# Reading a minibinder interface, side chain by side chain

The target is an FeS cluster biogenesis domain-containing protein from Weissella.

Target sequence: MYLTFSDTALQRISPLVTTDTRIALDLDDGVGPFSNSATCTFDVAFNLVLCQASDLSDDFNMTIDSDLGPVYIKDYTTEQLDSALNLDVDHYLRYKLSGPSGILDPNVTLRNLQPVG

Starting minibinder: NFKFKKKLVDLFLILYKKQMKAKKASKKSVKAFINFAKFVIEIFKQPENQYEKQLYIKLKRHLKIFKHRFKKYQ

Computed backbone of the complex, before any changes:
């Protein structure tokens, strides 16, 4: 399973990534430290999270490969993913997650939880 | 009827979120939710409109996620 970042997505995200950075793709289901438990809908949504290793709970127990290295996921997230994934940026600078099956999330929230300088 | 279906969907979401966030799980609690979820899904298997058709798909998807997360308690 592989996550490809578009050139535009890399230009925006790559400067935020260091050797200490951990990247998580969070299925926003209320499980773990990054999910919003207040949402009472059946809609599938994702957060792309830049964090420190200490921010990852035991829920993030699997990795997928990407252009920016390992991406941590909760293992059951695979039920909502394709084997080939793309993260693009649209005209309004929203992140879009897609695969061969189509658009998985037209508006992925980028969350940078890393300490600021 | 609409009121009954809405109550079941609301309860499904409440129980789903509660069970997904639980620190402890048991075979009894996991089986109880799976049986309840199957019951709710069955009610929507012949949907009356596009909204119910999308609910049917989403309910099955959530059960699939739940089963994966709690596979060792089944």
């Amino acid at each position: 399973m592989y996550l490809t970042f578009s050139d535009t997505a890399l230009q925006r995200i790559s400067p935020l990534v260091t050797t200490d950075t951990r990247i998580a793709l969070d299925l926003d289901d209320g499980v773990g430290p990054f999910s919003n438990s207040a949402t009472c809908t059946f809609d599938v949504a994702f957060n792309l999270v830049l964090c420190q290793a200490s921010d990852l709970s035991d829920d993030f127990n699997m990795t997928i490969d990407s252009d920016l290295g390992p991406v941590y996921i909760k293992d059951y997230t695979t039920e909502q993913l394709d084997s080939a994934l793309n993260l693009d940026v649209d005209h309004y600078l929203r992140y879009k997650l897609s695969g061969p099956s189509g658009i998985l999330d037209p508006n992925v929230t980028l969350r940078n939880l890393q300490p600021v300088g | 009827n609409f009121k009954f279906k809405k109550k079941l969907v609301d309860l499904f979401l409440i129980l789903y979120k509660k069970q997904m966030k639980a620190k402890k799980a048991s075979k009894k609690s996991v089986k109880a939710f799976i049986n309840f979820a199957k019951f709710v899904i069955e009610i929507f298997k012949q949907p009356e409109n596009q909204y119910e058709k999308q609910l049917y798909i989403k309910l099955k998807r959530h059960l699939k996620i739940f089963k994966h997360r709690f596979k060792k308690y089944q």

All structures and binding outcomes here are computational predictions, and none has been measured.

## Helix 3 and the target's E79

The first candidate carries K64R, and predicted binding is much stronger. In binder helix 3, lysine and arginine both form a salt bridge with target E79. Nearby, binder I65 gains contact with E79, while binder R61 leaves target V44. Arginine's broad, charged tip may hold the glutamate in a more favorable position. K64R becomes the incumbent, the design on which further mutations are made.

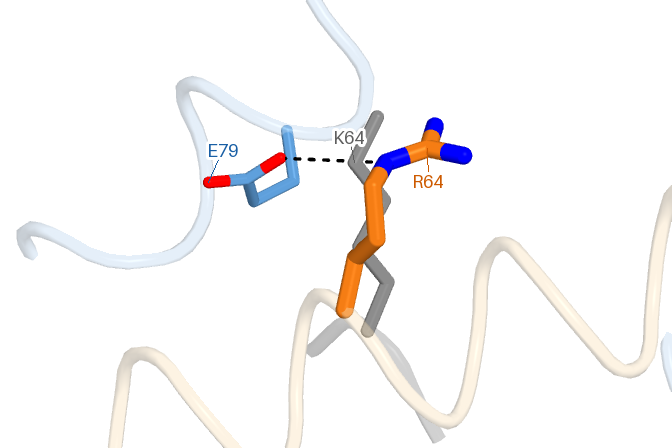
K64R beside target E79, with the old side chain in gray, the new one in orange and the target in blue. These views use one predicted model apiece and draw its polar contacts as dashes; a bond that most other predictions lack is treated as absent in the text.

Next comes L13I/I65L, and the modelled interface deteriorates sharply. In the incumbent, L13 on helix 1 rests against target C40, T41 and F42, while I65 meets target Y76, E79 and Q80. The candidate has no reliable placement on the target. Both swaps preserve size and hydrophobicity, so side-chain branching probably matters at one or both sites.

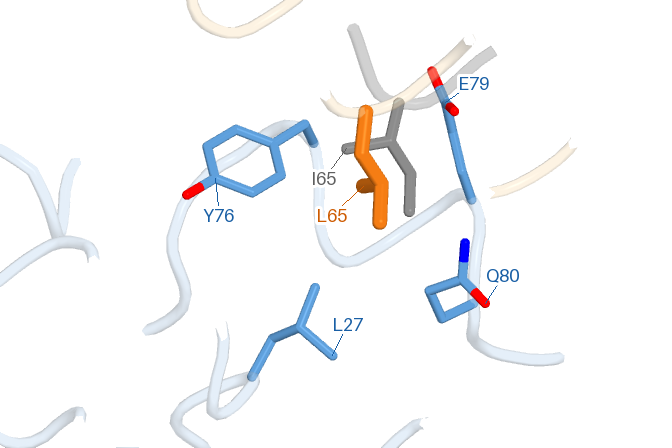
I65L with target L27, Y76, E79 and Q80.

## Helix 1 and the target's loops

With L13A/K21E, predicted binding is far weaker, and no convincing complex emerges. Alanine lacks the reach that L13 uses to cover target C40 through F42, and glutamate reverses the charge where binder K21 touches target G30. Either could be responsible.

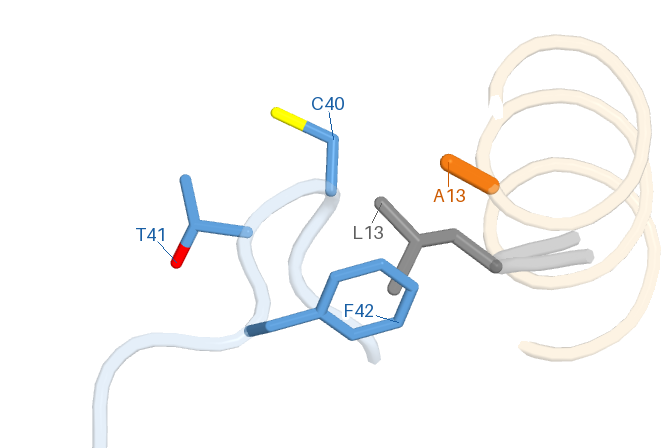
L13A with target C40, T41 and F42.

## Around the target's F42 and Y76

M20Y/H62Y greatly reduces predicted binding. The incumbent sets M20 of helix 1 against target Y76, and H62 of helix 3 against target F42. Bulky tyrosines may crowd these aromatic neighbors, although the candidate's position is too uncertain to show a clash.

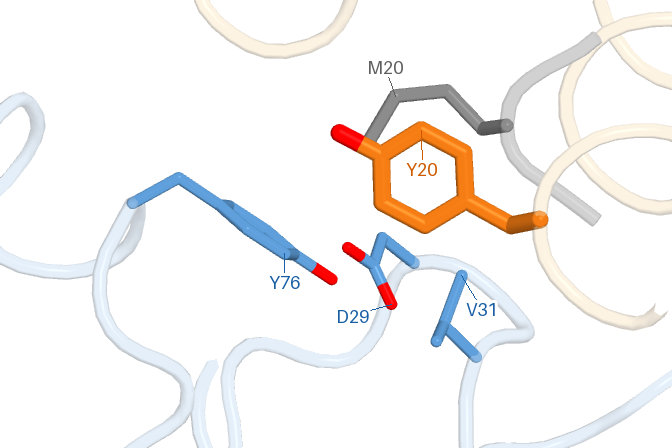
M20Y near target D29, V31 and Y76.

The pair H62V/R69M makes the modelled interface much worse, and the binder sits differently. Position 62 gives up target F42 and only grazes D29 and V31. Farther along helix 3, position 69 trades target Y76 for L27, V44 and Q80. The new packing apparently does not make up for the old arrangement.

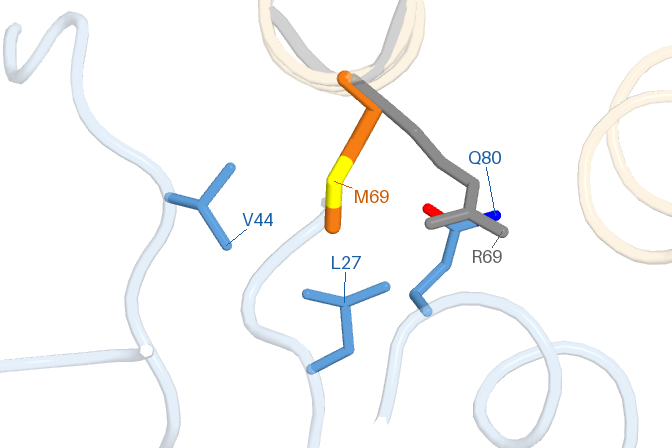
R69M with target L27, V44 and Q80, the old binder superimposed on the new pose.

Predicted binding falls steeply for L59S/R61N. In the incumbent's helix 3, L59 touches target F42 and R61 reaches target Q80. Serine offers little hydrophobic surface and asparagine is much shorter than arginine, so both contacts may suffer, but there is no dependable model of this complex to check.

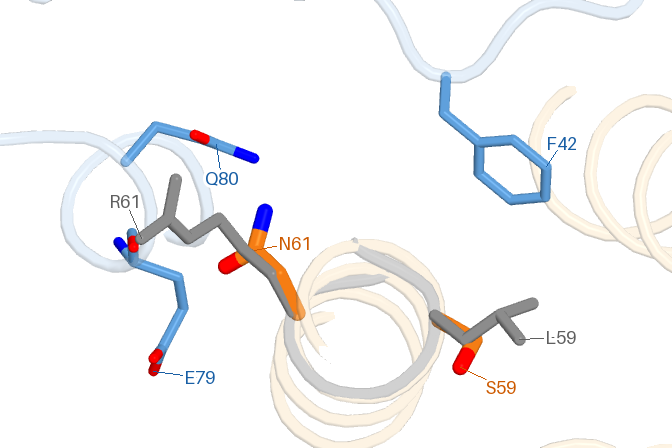
R61N and L59S overlaid on the earlier design's pose, with target F42, E79 and Q80.

## Helix 1 and the target's G30

F2S/K21Q improves predicted binding. Binder position 2, at the start of helix 1, has no lasting contact with the target as either residue, and Q21 lies against target G30 just as lysine does. The contacts do not explain the gain, and neither mutation can take sole credit. Both join K64R in the incumbent.

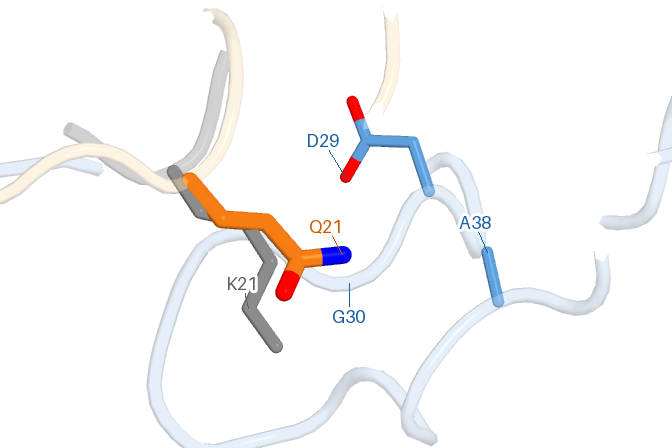
K21Q alongside target D29, G30 and A38.

## The binding faces of helices 1 and 3

Under R64Q/I65L, the modelled interface deteriorates badly, leaving the binder's placement unresolved. Neutral glutamine cannot keep R64's salt bridge to target E79, and leucine reshapes the side chain that meets target Y76, E79 and Q80. I65L has now appeared in two large losses, which casts suspicion on it without isolating it.

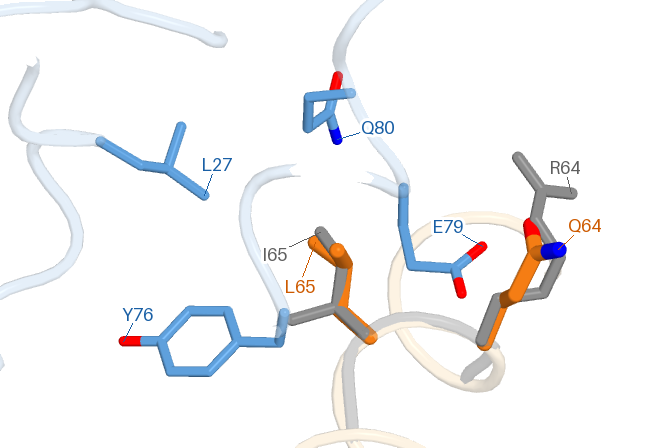
I65L and R64Q placed on the earlier design's pose, with target L27, Y76, E79 and Q80.

L59W, on its own, leaves predicted binding much weaker. Binder L59 is part of a cluster of side chains around target F42, and with tryptophan there is no trustworthy bound arrangement. The likely reason is space: a large, rigid indole may not fit where leucine does, however hydrophobic it is.

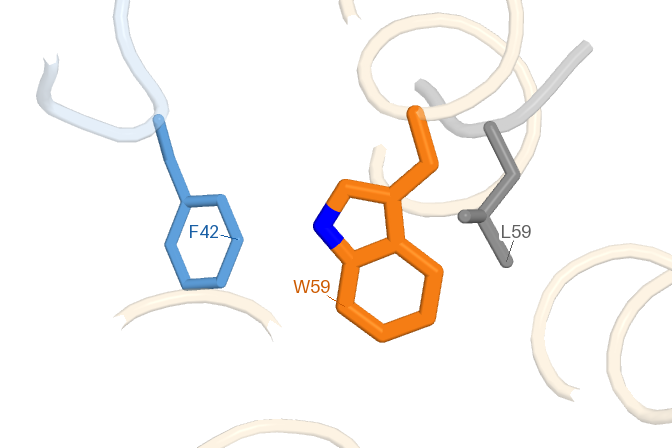
L59W next to target F42.

For Q21K/H62Q, predicted binding is reduced. The restored lysine at binder position 21 still touches target G30, and glutamine at 62 keeps histidine's contact with target F42, so the contacts offer no clear cause. Together with F2S/K21Q, the result fits a preference for glutamine at 21, though both comparisons involve a second mutation.

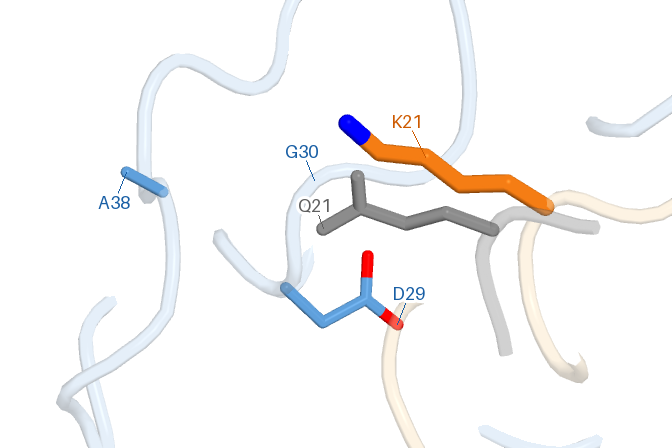
Q21K with target D29, G30 and A38.

F12E brings a large drop in predicted binding. The incumbent's F12, on helix 1, leans against target F42, whereas the candidate cannot be positioned with any certainty. Glutamate removes an aromatic partner and would put a charge beside a nonpolar ring, where shedding water is probably costly.

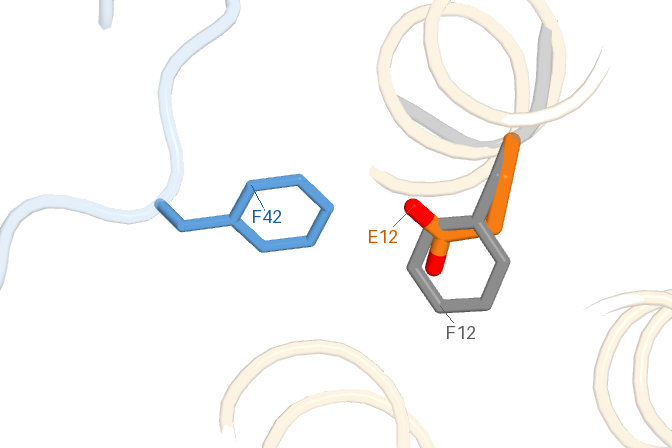
F12E superimposed on the earlier design's pose, beside target F42.

With Q21K/R69K, the modelled interface is much poorer. Binder position 21 stays on target G30, but where R69 spans target V31 and Y76, lysine touches only Y76. Since the positive charge is retained, arginine's reach and flat guanidinium group may be what counts here. Q21K could also contribute to the loss.

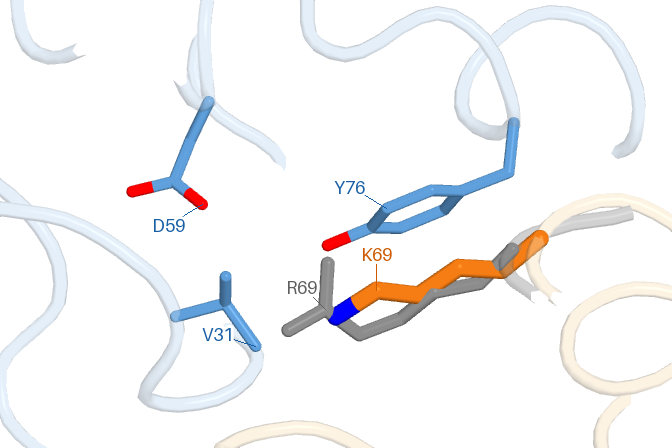
R69K among target V31, D59 and Y76.

The double mutation L13R/L59R weakens predicted binding severely and yields no credible docking. Both binder leucines normally touch target F42, from different helices, and L13 also covers target C40 and T41. Long, charged side chains are probably a poor match for this largely nonpolar patch.

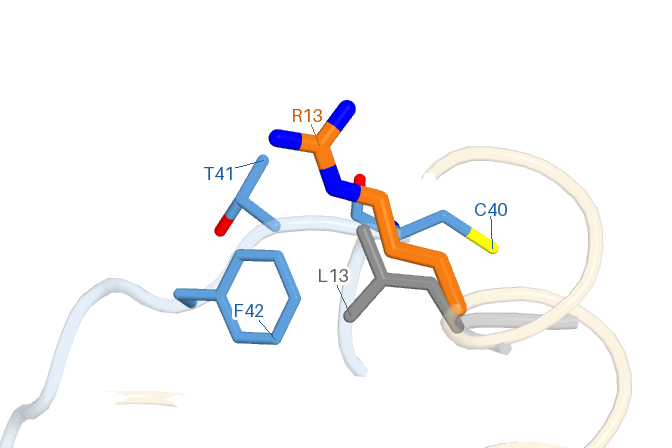
L13R mapped onto the earlier design's pose, with target C40, T41 and F42.

## Helix 3 along the target's helix and loop

When the mutation is H68Y, predicted binding is greatly reduced. Binder H68 lies against target D75 and Y76 and forms a hydrogen bond with E79. Tyrosine touches all of them but lacks that bond. This suggests that a compact ring with a well-placed polar atom is worth more here than extra aromatic surface.

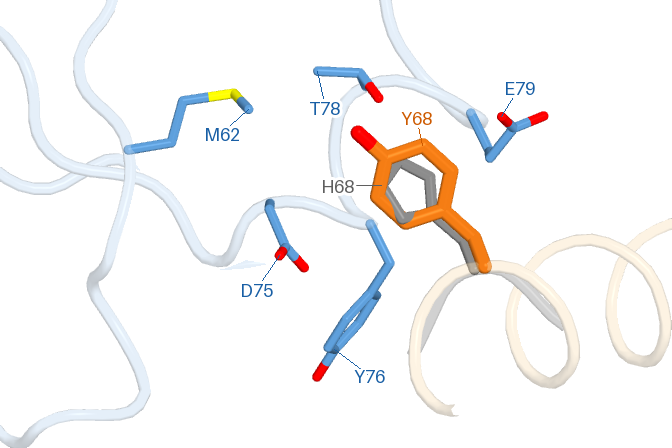
H68Y with target M62, D75, Y76, T78 and E79.

F12L/L55F causes a major deterioration of the modelled interface. Binder F12 on helix 1 and L55 on helix 3 both contact target F42, and this candidate effectively exchanges their side chains. The composition is the same, yet no well-defined complex results, so it seems to matter where each shape sits.

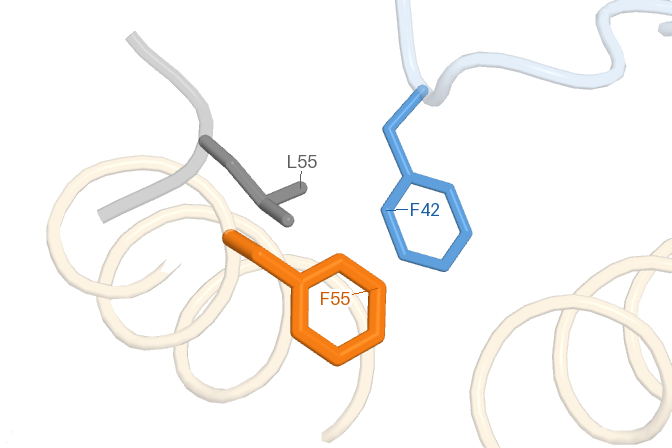
L55F beside target F42.

Predicted binding is far weaker with R61E. Arginine lies along target Q80 and hydrogen-bonds to it, while the shorter, oppositely charged glutamate hardly reaches it. Over on helix 1, binder K17 also loses its hydrogen bond to the backbone of target A38, so the disturbance may spread beyond the mutated site.

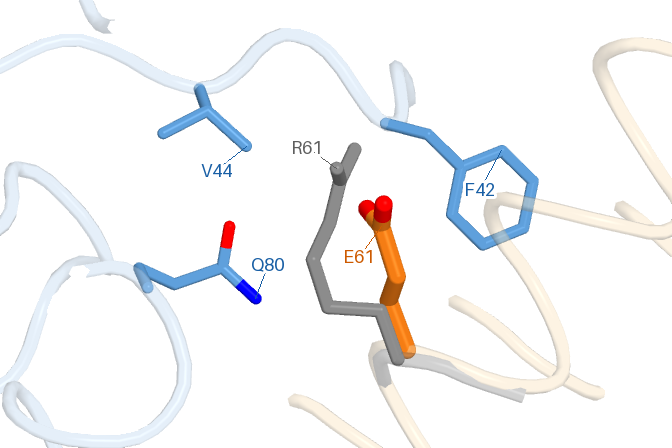
R61E with target F42, V44 and Q80.

## Helix 1 and the loop around the target's C40

L13V sharply reduces predicted binding. Valine keeps the contact with target F42 but loses leucine's contacts with C40 and T41. Here position 13 changes alone, and the result suggests that it needs enough hydrophobic length to lie along the loop. The earlier isoleucine, alanine and arginine candidates are also consistent with a specific fit for leucine.

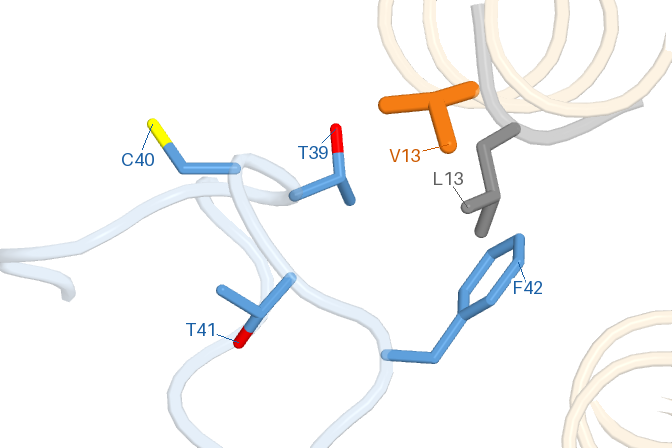
L13V with target T39, C40, T41 and F42.

With K17F/H62Q, the modelled interface improves. Binder K17 touches target C40 and hydrogen-bonds to the backbone of A38; phenylalanine gives up that bond but spreads across target D29, T39 and C40. Binder Q21 gains a hydrogen bond to the backbone of target D29, and binder Q62 stays against target F42. Broader packing by F17 is a plausible cause, especially as H62Q also appears in an earlier loss, but neither mutation is tested alone. Both are kept.

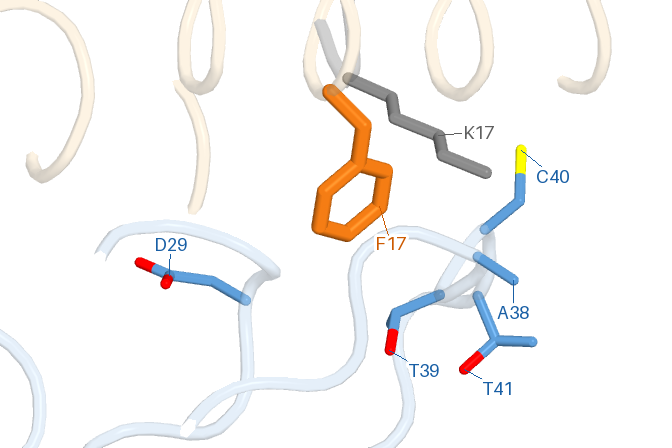
K17F with target D29, A38, T39, C40 and T41.

## What this target wants from a binder

The best design overall is F2S/K17F/K21Q/H62Q/K64R, with much stronger predicted binding than the start and a confidently modelled interface.

Final sequence: NSKFKKKLVDLFLILYFKQMQAKKASKKSVKAFINFAKFVIEIFKQPENQYEKQLYIKLKRQLRIFKHRFKKYQ

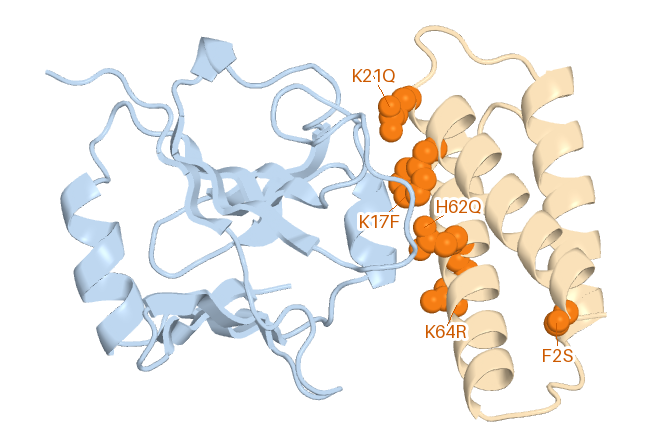
The whole final complex, with the target in pale blue, the binder in pale orange and side chains that differ from the start as orange spheres.

The predictions favor a closely fitted, mostly hydrophobic pocket for target F42, formed by binder V9, F12, L13, L55 and L59 together with K58 and Q62. Single mutations support phenylalanine at 12 and leucine at 13 and 59. Introducing charge, shortening a side chain or adding bulk at these sites is best avoided. Histidine and glutamine both maintain the contact from position 62.

Along the neighboring target loops, the preferred design puts an aromatic ring at binder position 17 and a neutral hydrogen-bonding side chain, glutamine, at 21. The evidence for both comes from paired mutations.

Against the target helix from D75 to Q80, the predictions favor precise polar partners: binder R61 for target Q80, and binder R64 and H68 for target E79. Binder M20, I65 and R69 gather around target Y76 and seem worth preserving, though none is varied alone. The models argue against an acid at 61 or tyrosine at 68, and against assuming that similar residues are interchangeable: arginine versus lysine at 64 and leucine versus valine at 13 each make a large difference to predicted binding.